# A minibinder for an SMI1/KNR4 family protein

The target is an SMI1/KNR4 family protein from Photobacterium damselae.

Target sequence: MLIETKIQEISEHMKLWGENLEQPAKSEQIISFCKSVFDKFNIVLPSDYLTFLTLTNGLEFNGVIIYGTENSRDPNASPLDLIAVNLATNTLSNAIILGETSTELITFDSLLLQYQLRDRIGLDRIDPYSDFEQVFYHVIDRVL

Starting binder sequence: SIEEYKRRLRQRSERMGPVRKWAARAGVTDPDALKGIREAVDRAFASPKARSGSVVVALSPDQAERLRAEAEAGGGKLQVSPAEEGRYRVRILR

Structure prediction before any mutation:
Amino acid sequence: MLIETKIQEISEHMKLWGENLEQPAKSEQIISFCKSVFDKFNIVLPSDYLTFLTLTNGLEFNGVIIYGTENSRDPNASPLDLIAVNLATNTLSNAIILGETSTELITFDSLLLQYQLRDRIGLDRIDPYSDFEQVFYHVIDRVL
Amino acid sequence: SIEEYKRRLRQRSERMGPVRKWAARAGVTDPDALKGIREAVDRAFASPKARSGSVVVALSPDQAERLRAEAEAGGGKLQVSPAEEGRYRVRILR
């Protein structure tokens, strides 16, 4: 199944309730975002996560949260800002938080070059994924 | 705090999953009713002190009873009561 098809399925659920996907990130937004992430965290973001942002610049659906580019300066109004969340909450050395569920963090480990699903408490159960879409399908299919 | 705000956002988002399923099973399709119920969910999580949110929406009696029953069977936290002829109060409990 293509990730675009899964995102369209989510959009159809949201539209019934008067909700819409986030607007796609524009190329300029992606470039600026990548520079900021590298400057602040010394991490090069993986291309398949960036491709996801060109489809929807972050996502919040049924308890699954995927962060996106820096949007708003209002911290109470912009819960999907990856940089803000990582500055406030990330204690990991070589990983960046890409998203979360109620029980888990979705991270990218820059040394292993892998996505990981980690328990939120303790951070000691790690499920590795090689592709962003695979970890995305895993968390989203549980809430569809 | 930012942690409390994130927790409320996550809890609100999680509540929408069951609410969508219950409304679908109850046959609620009116866009205004669905938006109203979503807004009641938003209000239940709007601040640290909020405990519930409610809305009055147009439902048929069969839809209202089915929605009430689906929510009760699914663990509660959504209540349905009559408000006016053809309209029902839907209350989301935090």
């Amino acid at each position: 199944m293509l990730i675009e098809t899964k995102i369209q399925e989510i959009s159809e659920h949201m539209k019934l309730w008067g909700e819409n996907l986030e607007q796609p990130a524009k190329s300029e937004q992606i470039i600026s975002f990548c520079k900021s992430v590298f400057d602040k965290f010394n991490i090069v973001l993986p291309s398949d996560y960036l491709t996801f942002l060109t489809l929807t610049n972050g996502l919040e659906f049924n308890g699954v949260i995927i962060y996106g580019t820096e949007n708003s300066r209002d911290p109470n109004a912009s819960p999907l800002d990856l940089i803000a969340v990582n500055l406030a909450t990330n204690t990991l050395s070589n990983a960046i938080i890409l998203g979360e569920t109620s029980t888990e963090l979705i991270t990218f480990d820059s040394l292993l070059l892998q996505y990981q699903l980690r328990d939120r408490i303790g951070l000691d159960r790690i499920d590795p994924y090689s592709d962003f879409e695979q970890v995305f399908y895993h968390v989203i299919d549980r809430v569809l | 705090s930012i942690e409390e705000y994130k927790r409320r956002l996550r809890q609100r988002s999680e509540r929408m999953g069951p609410v969508r399923k219950w409304a679908a099973r109850a046959g609620v399709t009116d866009p205004d009713a669905l938006k109203g119920i979503r807004e009641a969910v938003d209000r239940a999580f709007a601040s640290p002190k909020a405990r519930s949110g409610s809305v009055v929406v147009a439902l048929s009696p069969d839809q209202a009873e089915r929605l009430r029953a689906e929510a009760e069977a699914g663990g509660g936290k959504l209540q349905v009561s009559p408000a006016e002829e053809g309209r029902y109060r839907v209350r989301i409990l935090r």

However plausible they seem, the structures and binding effects described here are computed, not measured.

## The Trp17 patch and the Glu60 region of the target

Is the binder predicted to hold the target more strongly after a swap of leucine 34 to serine?

Prediction: No, it appears to bind far more weakly. Leu34, on the binder's second helix, rests against target Leu16 and Trp17. Serine still touches Trp17 but no longer reaches Leu16, and is probably too small and polar for this hydrophobic patch. The starting design remains the parent sequence, the best so far and the basis for the next mutant.

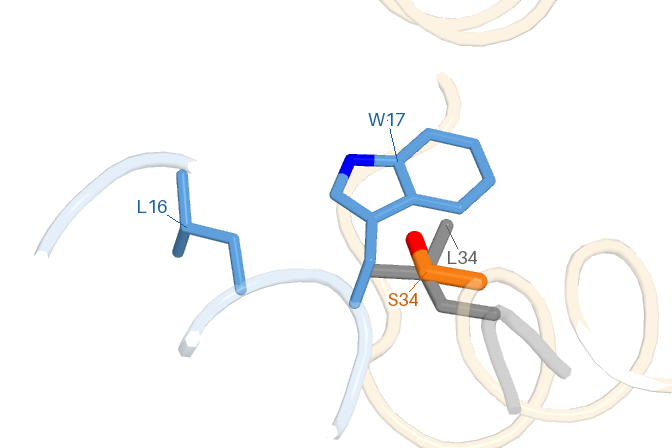
Leucine 34 to serine beside target Leu16 and Trp17, with the old side chain gray, the new one orange and target residues blue. Throughout, dashed lines are the polar contacts of just the one model drawn; the text follows the consensus of the predictions, so the two can differ.

Does serine 13 to glutamine hurt or help binding?

Prediction: It hurts badly. Ser13, on the binder's first helix, hydrogen-bonds to target Glu60 and to the backbone of Asn62 and Gly63. The mutant cannot be placed reliably on the target, so its contacts are unknown, but glutamine may be too long for these close-range bonds. Ser13 stays.

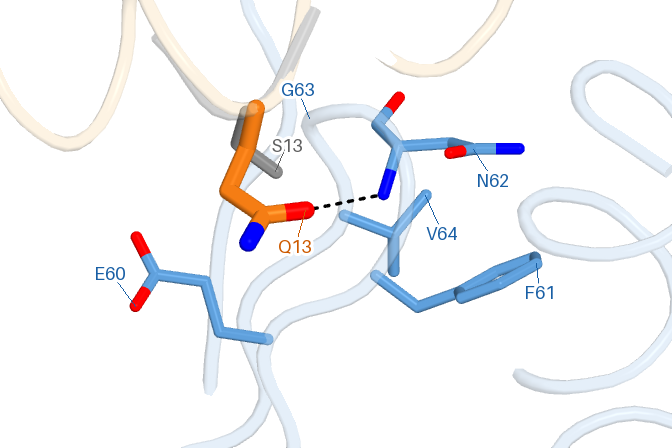
Serine 13 to glutamine, with the target stretch from Glu60 to Val64.

Taken together, do tyrosine 5 to serine, serine 13 to histidine, valine 19 to phenylalanine and lysine 35 to valine push affinity up or down?

Prediction: Down, by a lot. In the parent sequence, Tyr5 lies against target Pro79, Ser13 bonds to target Glu60, and Val19 meets target Trp17, which binder Lys35 only grazes. No dependable bound structure emerges for the mutant. Losing Ser13 could contribute, but the swaps cannot be judged separately, and none is kept.

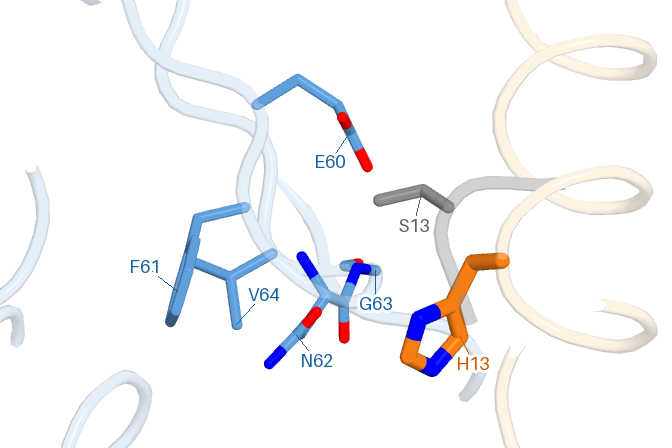
Serine 13 to histidine near target Glu60, Asn62 and Gly63.

Is binding better after alanine 23 to isoleucine, or not?

Prediction: It is much worse. Either side chain touches target Trp17 from the first helix, but with isoleucine, binder Arg20 loses contact with target Phe61, and binder Leu34 with target Leu16. The branched side chain seems to wedge the surrounding surfaces apart, and Ala23 is retained.

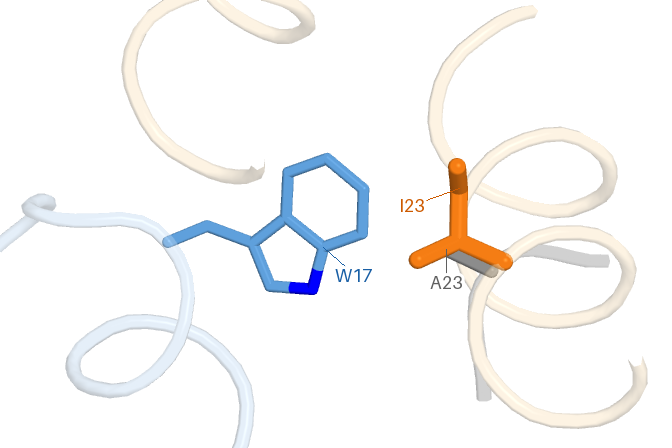
Alanine 23 to isoleucine next to target Trp17.

Where does the arginine 20 to tyrosine mutant land relative to the parent sequence?

Prediction: Far below it. From the first helix, Arg20 lies along target Trp17 and Phe61, forms a salt bridge with Glu19 and hydrogen-bonds to Asn62. Tyrosine has neither the positive charge nor the flexible reach, which may be why the mutant has no well-defined placement. The swap is dropped.

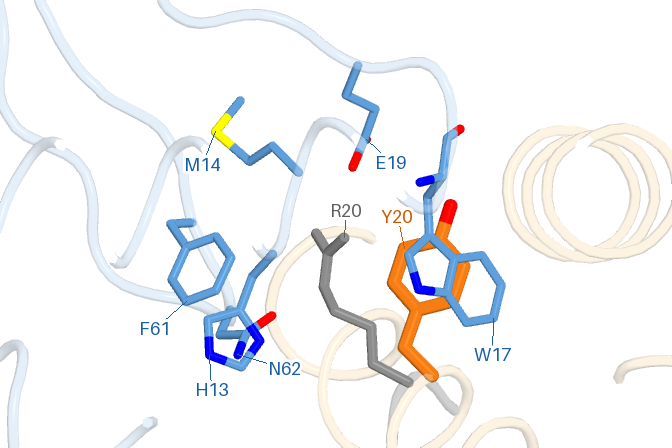
Arginine 20 to tyrosine, overlaid on the parent's pose, with target Trp17, Glu19, Phe61 and Asn62.

## The target's Ala88 helix and the surroundings of Trp17

Does isoleucine 2 to phenylalanine enhance binding?

Prediction: Yes, it does. Near the start of the first helix, Ile2 touches target Ala88, whereas Phe2 covers Val85 as well. Binder Lys6 also gains a hydrogen bond to target Tyr67. The broader ring probably buries more of this nonpolar helix face. This mutant becomes the parent sequence.

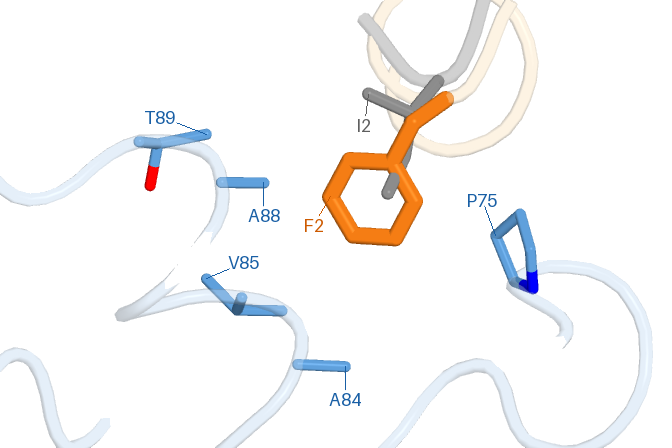
Isoleucine 2 to phenylalanine near target Ala84, Val85, Ala88 and Thr89.

Is the leucine 34 to lysine mutant expected to bind more strongly?

Prediction: No, it appears much weaker. Like serine, lysine keeps the contact with target Trp17 and gives up Leu16. Since a short polar residue and a long charged one fare alike, the position seems to need leucine's hydrophobic shape. Leu34 stays.

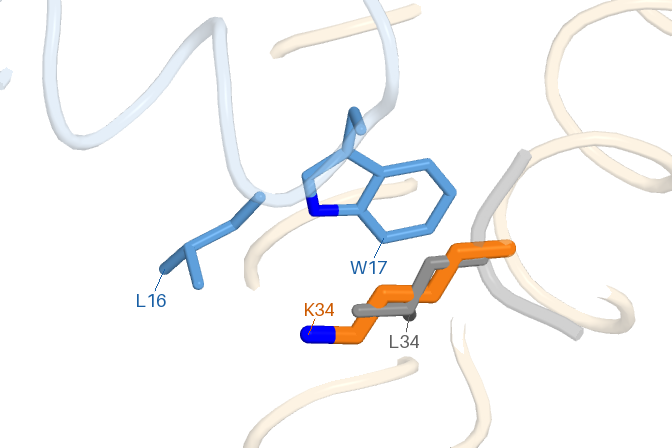
Leucine 34 to lysine beside target Leu16 and Trp17.

Does alanine 23 to lysine help the binder or hurt it?

Prediction: It hurts binding severely. Lysine still meets target Trp17, but the binder shifts its position on the target. Together with the isoleucine result, this suggests there is room for little more than alanine's methyl group. The parent sequence is unchanged.

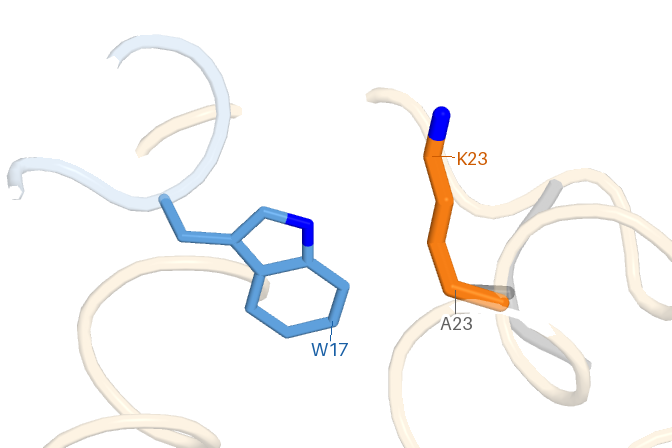
Alanine 23 to lysine next to target Trp17.

Which way does affinity move with methionine 16 to isoleucine, arginine 20 to proline, lysine 21 to arginine and lysine 35 to isoleucine?

Prediction: Sharply down. Binder Met16 and Arg20 both lean on target Trp17 in the parent, while Lys21 and Lys35 merely brush the target. How the mutant sits is uncertain. Proline removes arginine's polar bonds and tends to break helices, making it a likely culprit, though it is not tested alone. All four swaps are discarded.

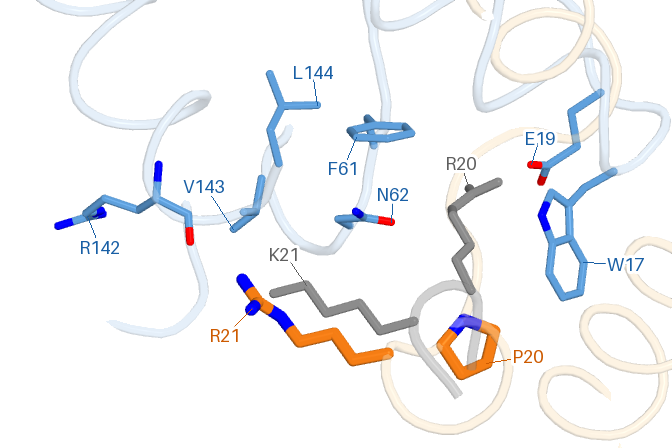
Arginine 20 to proline and lysine 21 to arginine, overlaid on the parent's pose, with target Trp17, Glu19, Phe61, Asn62 and Leu144.

Is binding any better after arginine 20 to leucine?

Prediction: No, it is far worse. Leucine suits a helix and could in principle lie against aromatic rings, yet the mutant finds no convincing way to dock. This suggests that Arg20's bonds to target Glu19 and Asn62, or its length, matter beyond simple hydrophobic contact. Arg20 is kept.

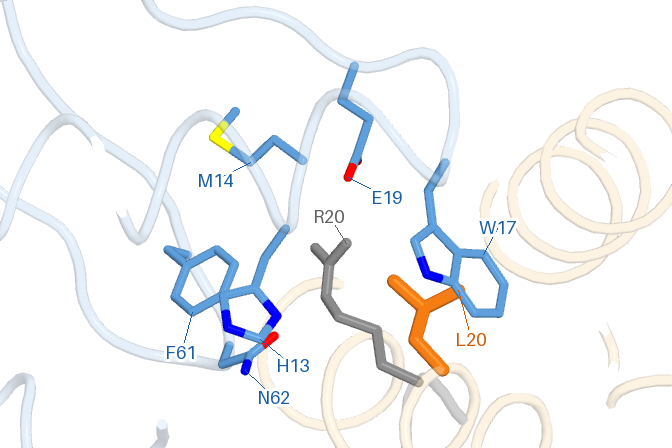
Arginine 20 to leucine, superimposed on the parent's pose, near target Trp17, Glu19, Phe61 and Asn62.

Where does arginine 20 to methionine stand against the parent sequence?

Prediction: Far below it. Methionine mimics arginine's flexible stem without its charged tip, and again the bound arrangement is unresolved. Every replacement tried here lacks the guanidinium group that engages target Glu19 and Asn62, so that group is probably what the site needs. The parent sequence stands.

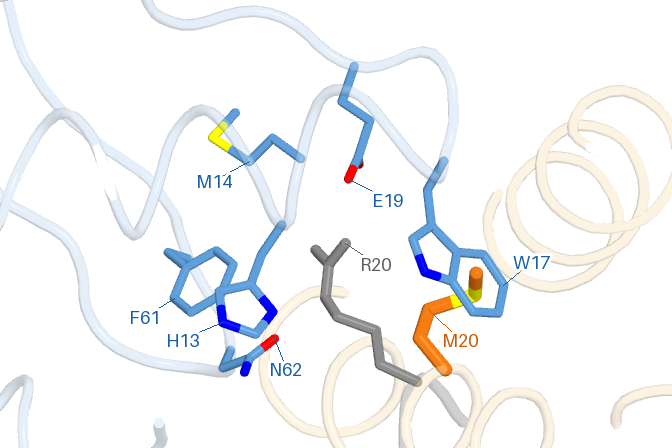
Arginine 20 to methionine, overlaid on the parent's pose, near target Trp17, Glu19, Phe61 and Asn62.

Does lysine 35 to threonine strengthen binding?

Prediction: No, binding is essentially unaltered. On the second helix, Lys35 only skims target Trp17, and threonine makes similarly faint contact with Trp17 and Gly18. Neither seems to contribute much at this edge of the interface, and the swap is not carried forward.

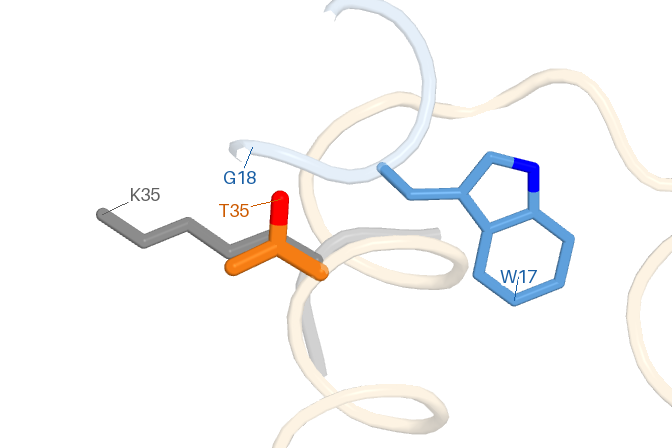
Lysine 35 to threonine beside target Trp17 and Gly18.

## The target surface around Glu60, Pro79 and Glu100

Is the serine 13 to tryptophan mutant predicted to bind more tightly?

Prediction: No, it appears to bind far more weakly. The large ring reaches target Glu60, Ile65, Pro79 and Leu80, but serine's hydrogen bonds disappear. Binder Lys6 also parts from target Val85, and binder Glu14 from target Gly63. The added nonpolar contact apparently cannot repay the loss of a close polar fit, and Ser13 stays.

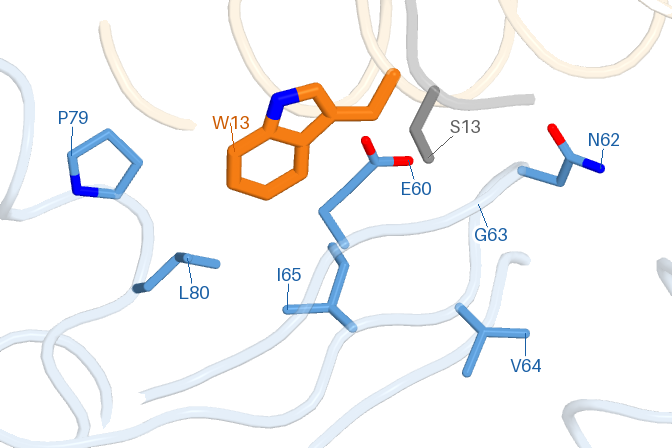
Serine 13 to tryptophan among target Glu60, Gly63, Ile65, Pro79 and Leu80.

Does leucine 9 to tyrosine hurt or help?

Prediction: It helps binding. Leu9 touches target Ile65 and Pro79, and tyrosine keeps both while extending to Glu60 and Leu80. Binder Phe2 gains target Ala77, Ser78 and Pro79, although binder Lys6 loses its hydrogen bond to target Tyr67. Tyr9 covers the same residues that tryptophan reaches from position 13, a helical turn away, probably to better effect because Ser13 is spared. It joins Phe2 in the parent sequence.

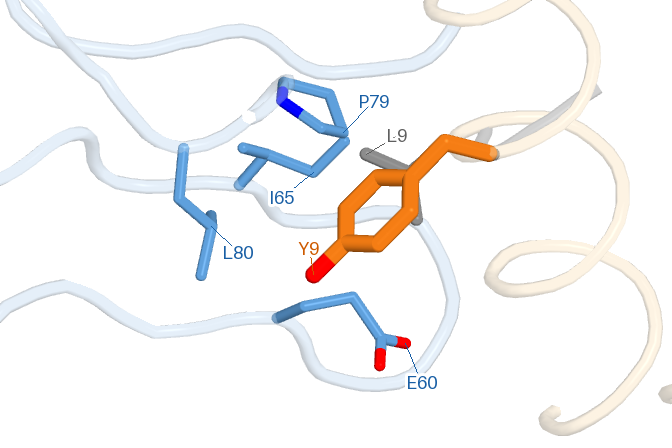
Leucine 9 to tyrosine with target Glu60, Ile65, Pro79 and Leu80.

Does arginine 10 to tryptophan raise or lower affinity?

Prediction: It lowers it. On the first helix, Arg10 touches target Ile65 and forms a salt bridge with Glu100, despite lying near the target's positive Arg120. Tryptophan contacts Ile65 and Ser102 but forfeits the bridge, and binder Phe2 loses target Ala77, Ser78 and Pro79. The charge pair seems worth the nearby repulsion. Arg10 is retained.

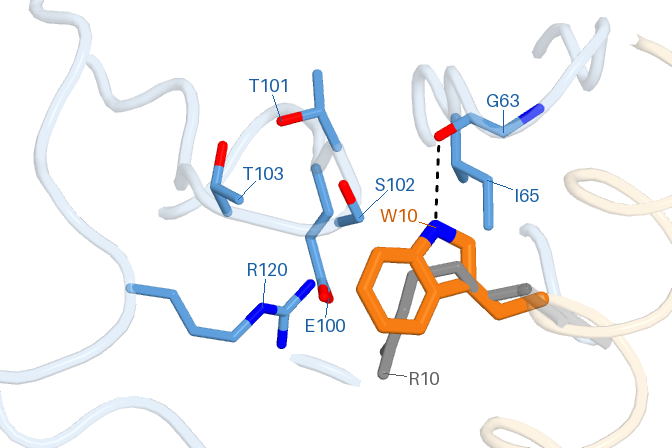
Arginine 10 to tryptophan near target Ile65, Glu100, Ser102 and Arg120.

Is binding better with serine 13 to tyrosine, or not?

Prediction: It is much worse. The mutant has no trustworthy placement on the target. Tyrosine has a hydroxyl, as serine does, but presumably holds it too far out to reproduce the bonds around target Glu60 and Gly63. Every larger residue tried here fares poorly, and Ser13 remains.

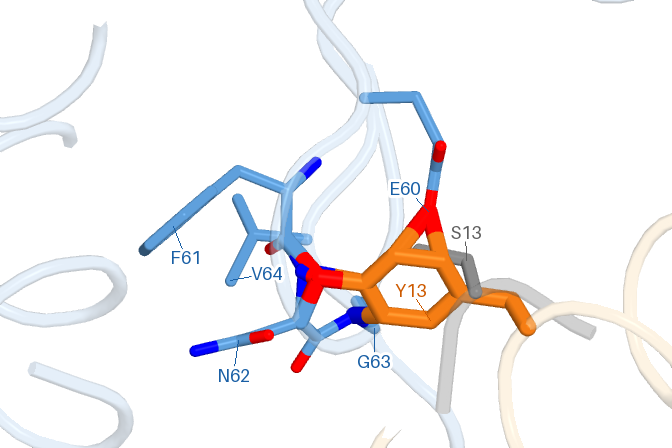
Serine 13 to tyrosine, with the target stretch from Glu60 to Val64.

Where does a mutant combining glutamate 3 to leucine, arginine 7 to glutamate, glutamate 14 to isoleucine and lysine 21 to phenylalanine land relative to the parent sequence?

Prediction: Above it. All four swaps lie on the first helix. Glu3 hardly reaches target Thr89, whereas Leu3 settles against target Ala88. Ile14 keeps Glu14's contact with target Ser102 but not Gly63, and neither Glu7 nor Phe21 engages the target consistently.

Binder Arg10 trades its contact with target Ile65 for a hydrogen bond to the Ser102 backbone, while binder Ser13 loses its bond to the backbone of target Asn62. The new hydrophobic contact or the Arg10 bond could explain the gain, but no single swap can be credited. All four are carried forward.

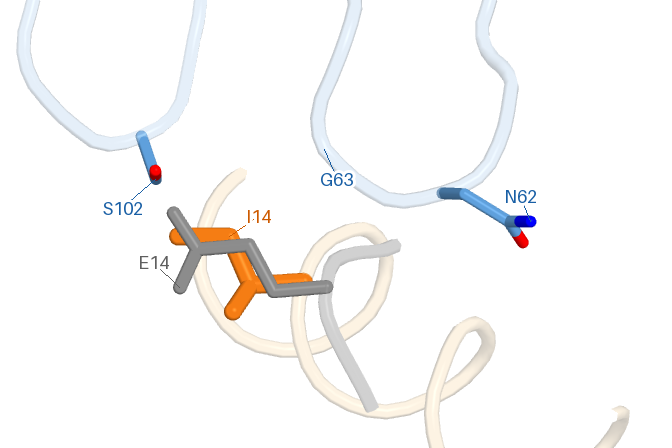
Glutamate 14 to isoleucine near target Asn62, Gly63 and Ser102.

## The whole interface

The best design carries Phe2, Leu3, Glu7, Tyr9, Ile14 and Phe21, and is predicted to bind far better than the starting one.

Final binder sequence: SFLEYKERYRQRSIRMGPVRFWAARAGVTDPDALKGIREAVDRAFASPKARSGSVVVALSPDQAERLRAEAEAGGGKLQVSPAEEGRYRVRILR

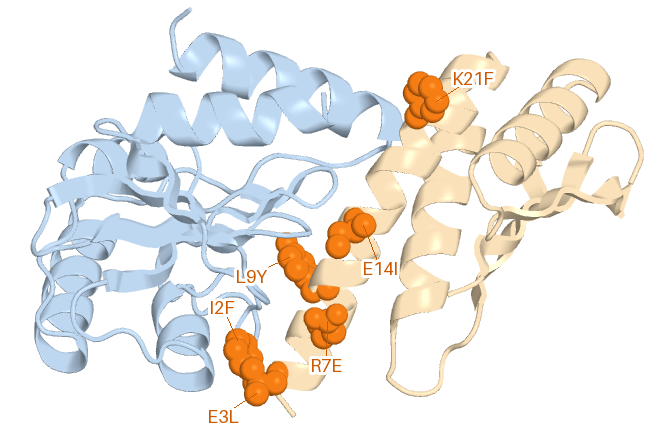
The whole final complex, with the target pale blue, the binder pale orange and side chains that differ from the start as orange spheres.

The predictions favor a binder with a precise polar center on its first helix. That means a small serine at position 13 for target Glu60 and Gly63, and arginine at 20 for target Trp17, Glu19, Phe61 and Asn62. Arginine is also preferred to tryptophan at 10, opposite target Glu100. Binder Lys6 and Arg12 form further modelled salt bridges, though neither is varied.

Around target Trp17, the favored residues are a hydrophobic leucine at binder position 34 and a tiny alanine at 23. Aromatic rings are rewarded at position 2, against target Val85 and Ala88, and at position 9, over target Ile65, Pro79 and Leu80. Position 35 appears to accept lysine or threonine equally.

The predictions argue against enlarging positions 13 or 23, putting a polar residue at 34, or giving up the arginines at 10 and 20. Added bulk seems to pay where it covers nonpolar target surface while leaving these close fits and charge pairs in place.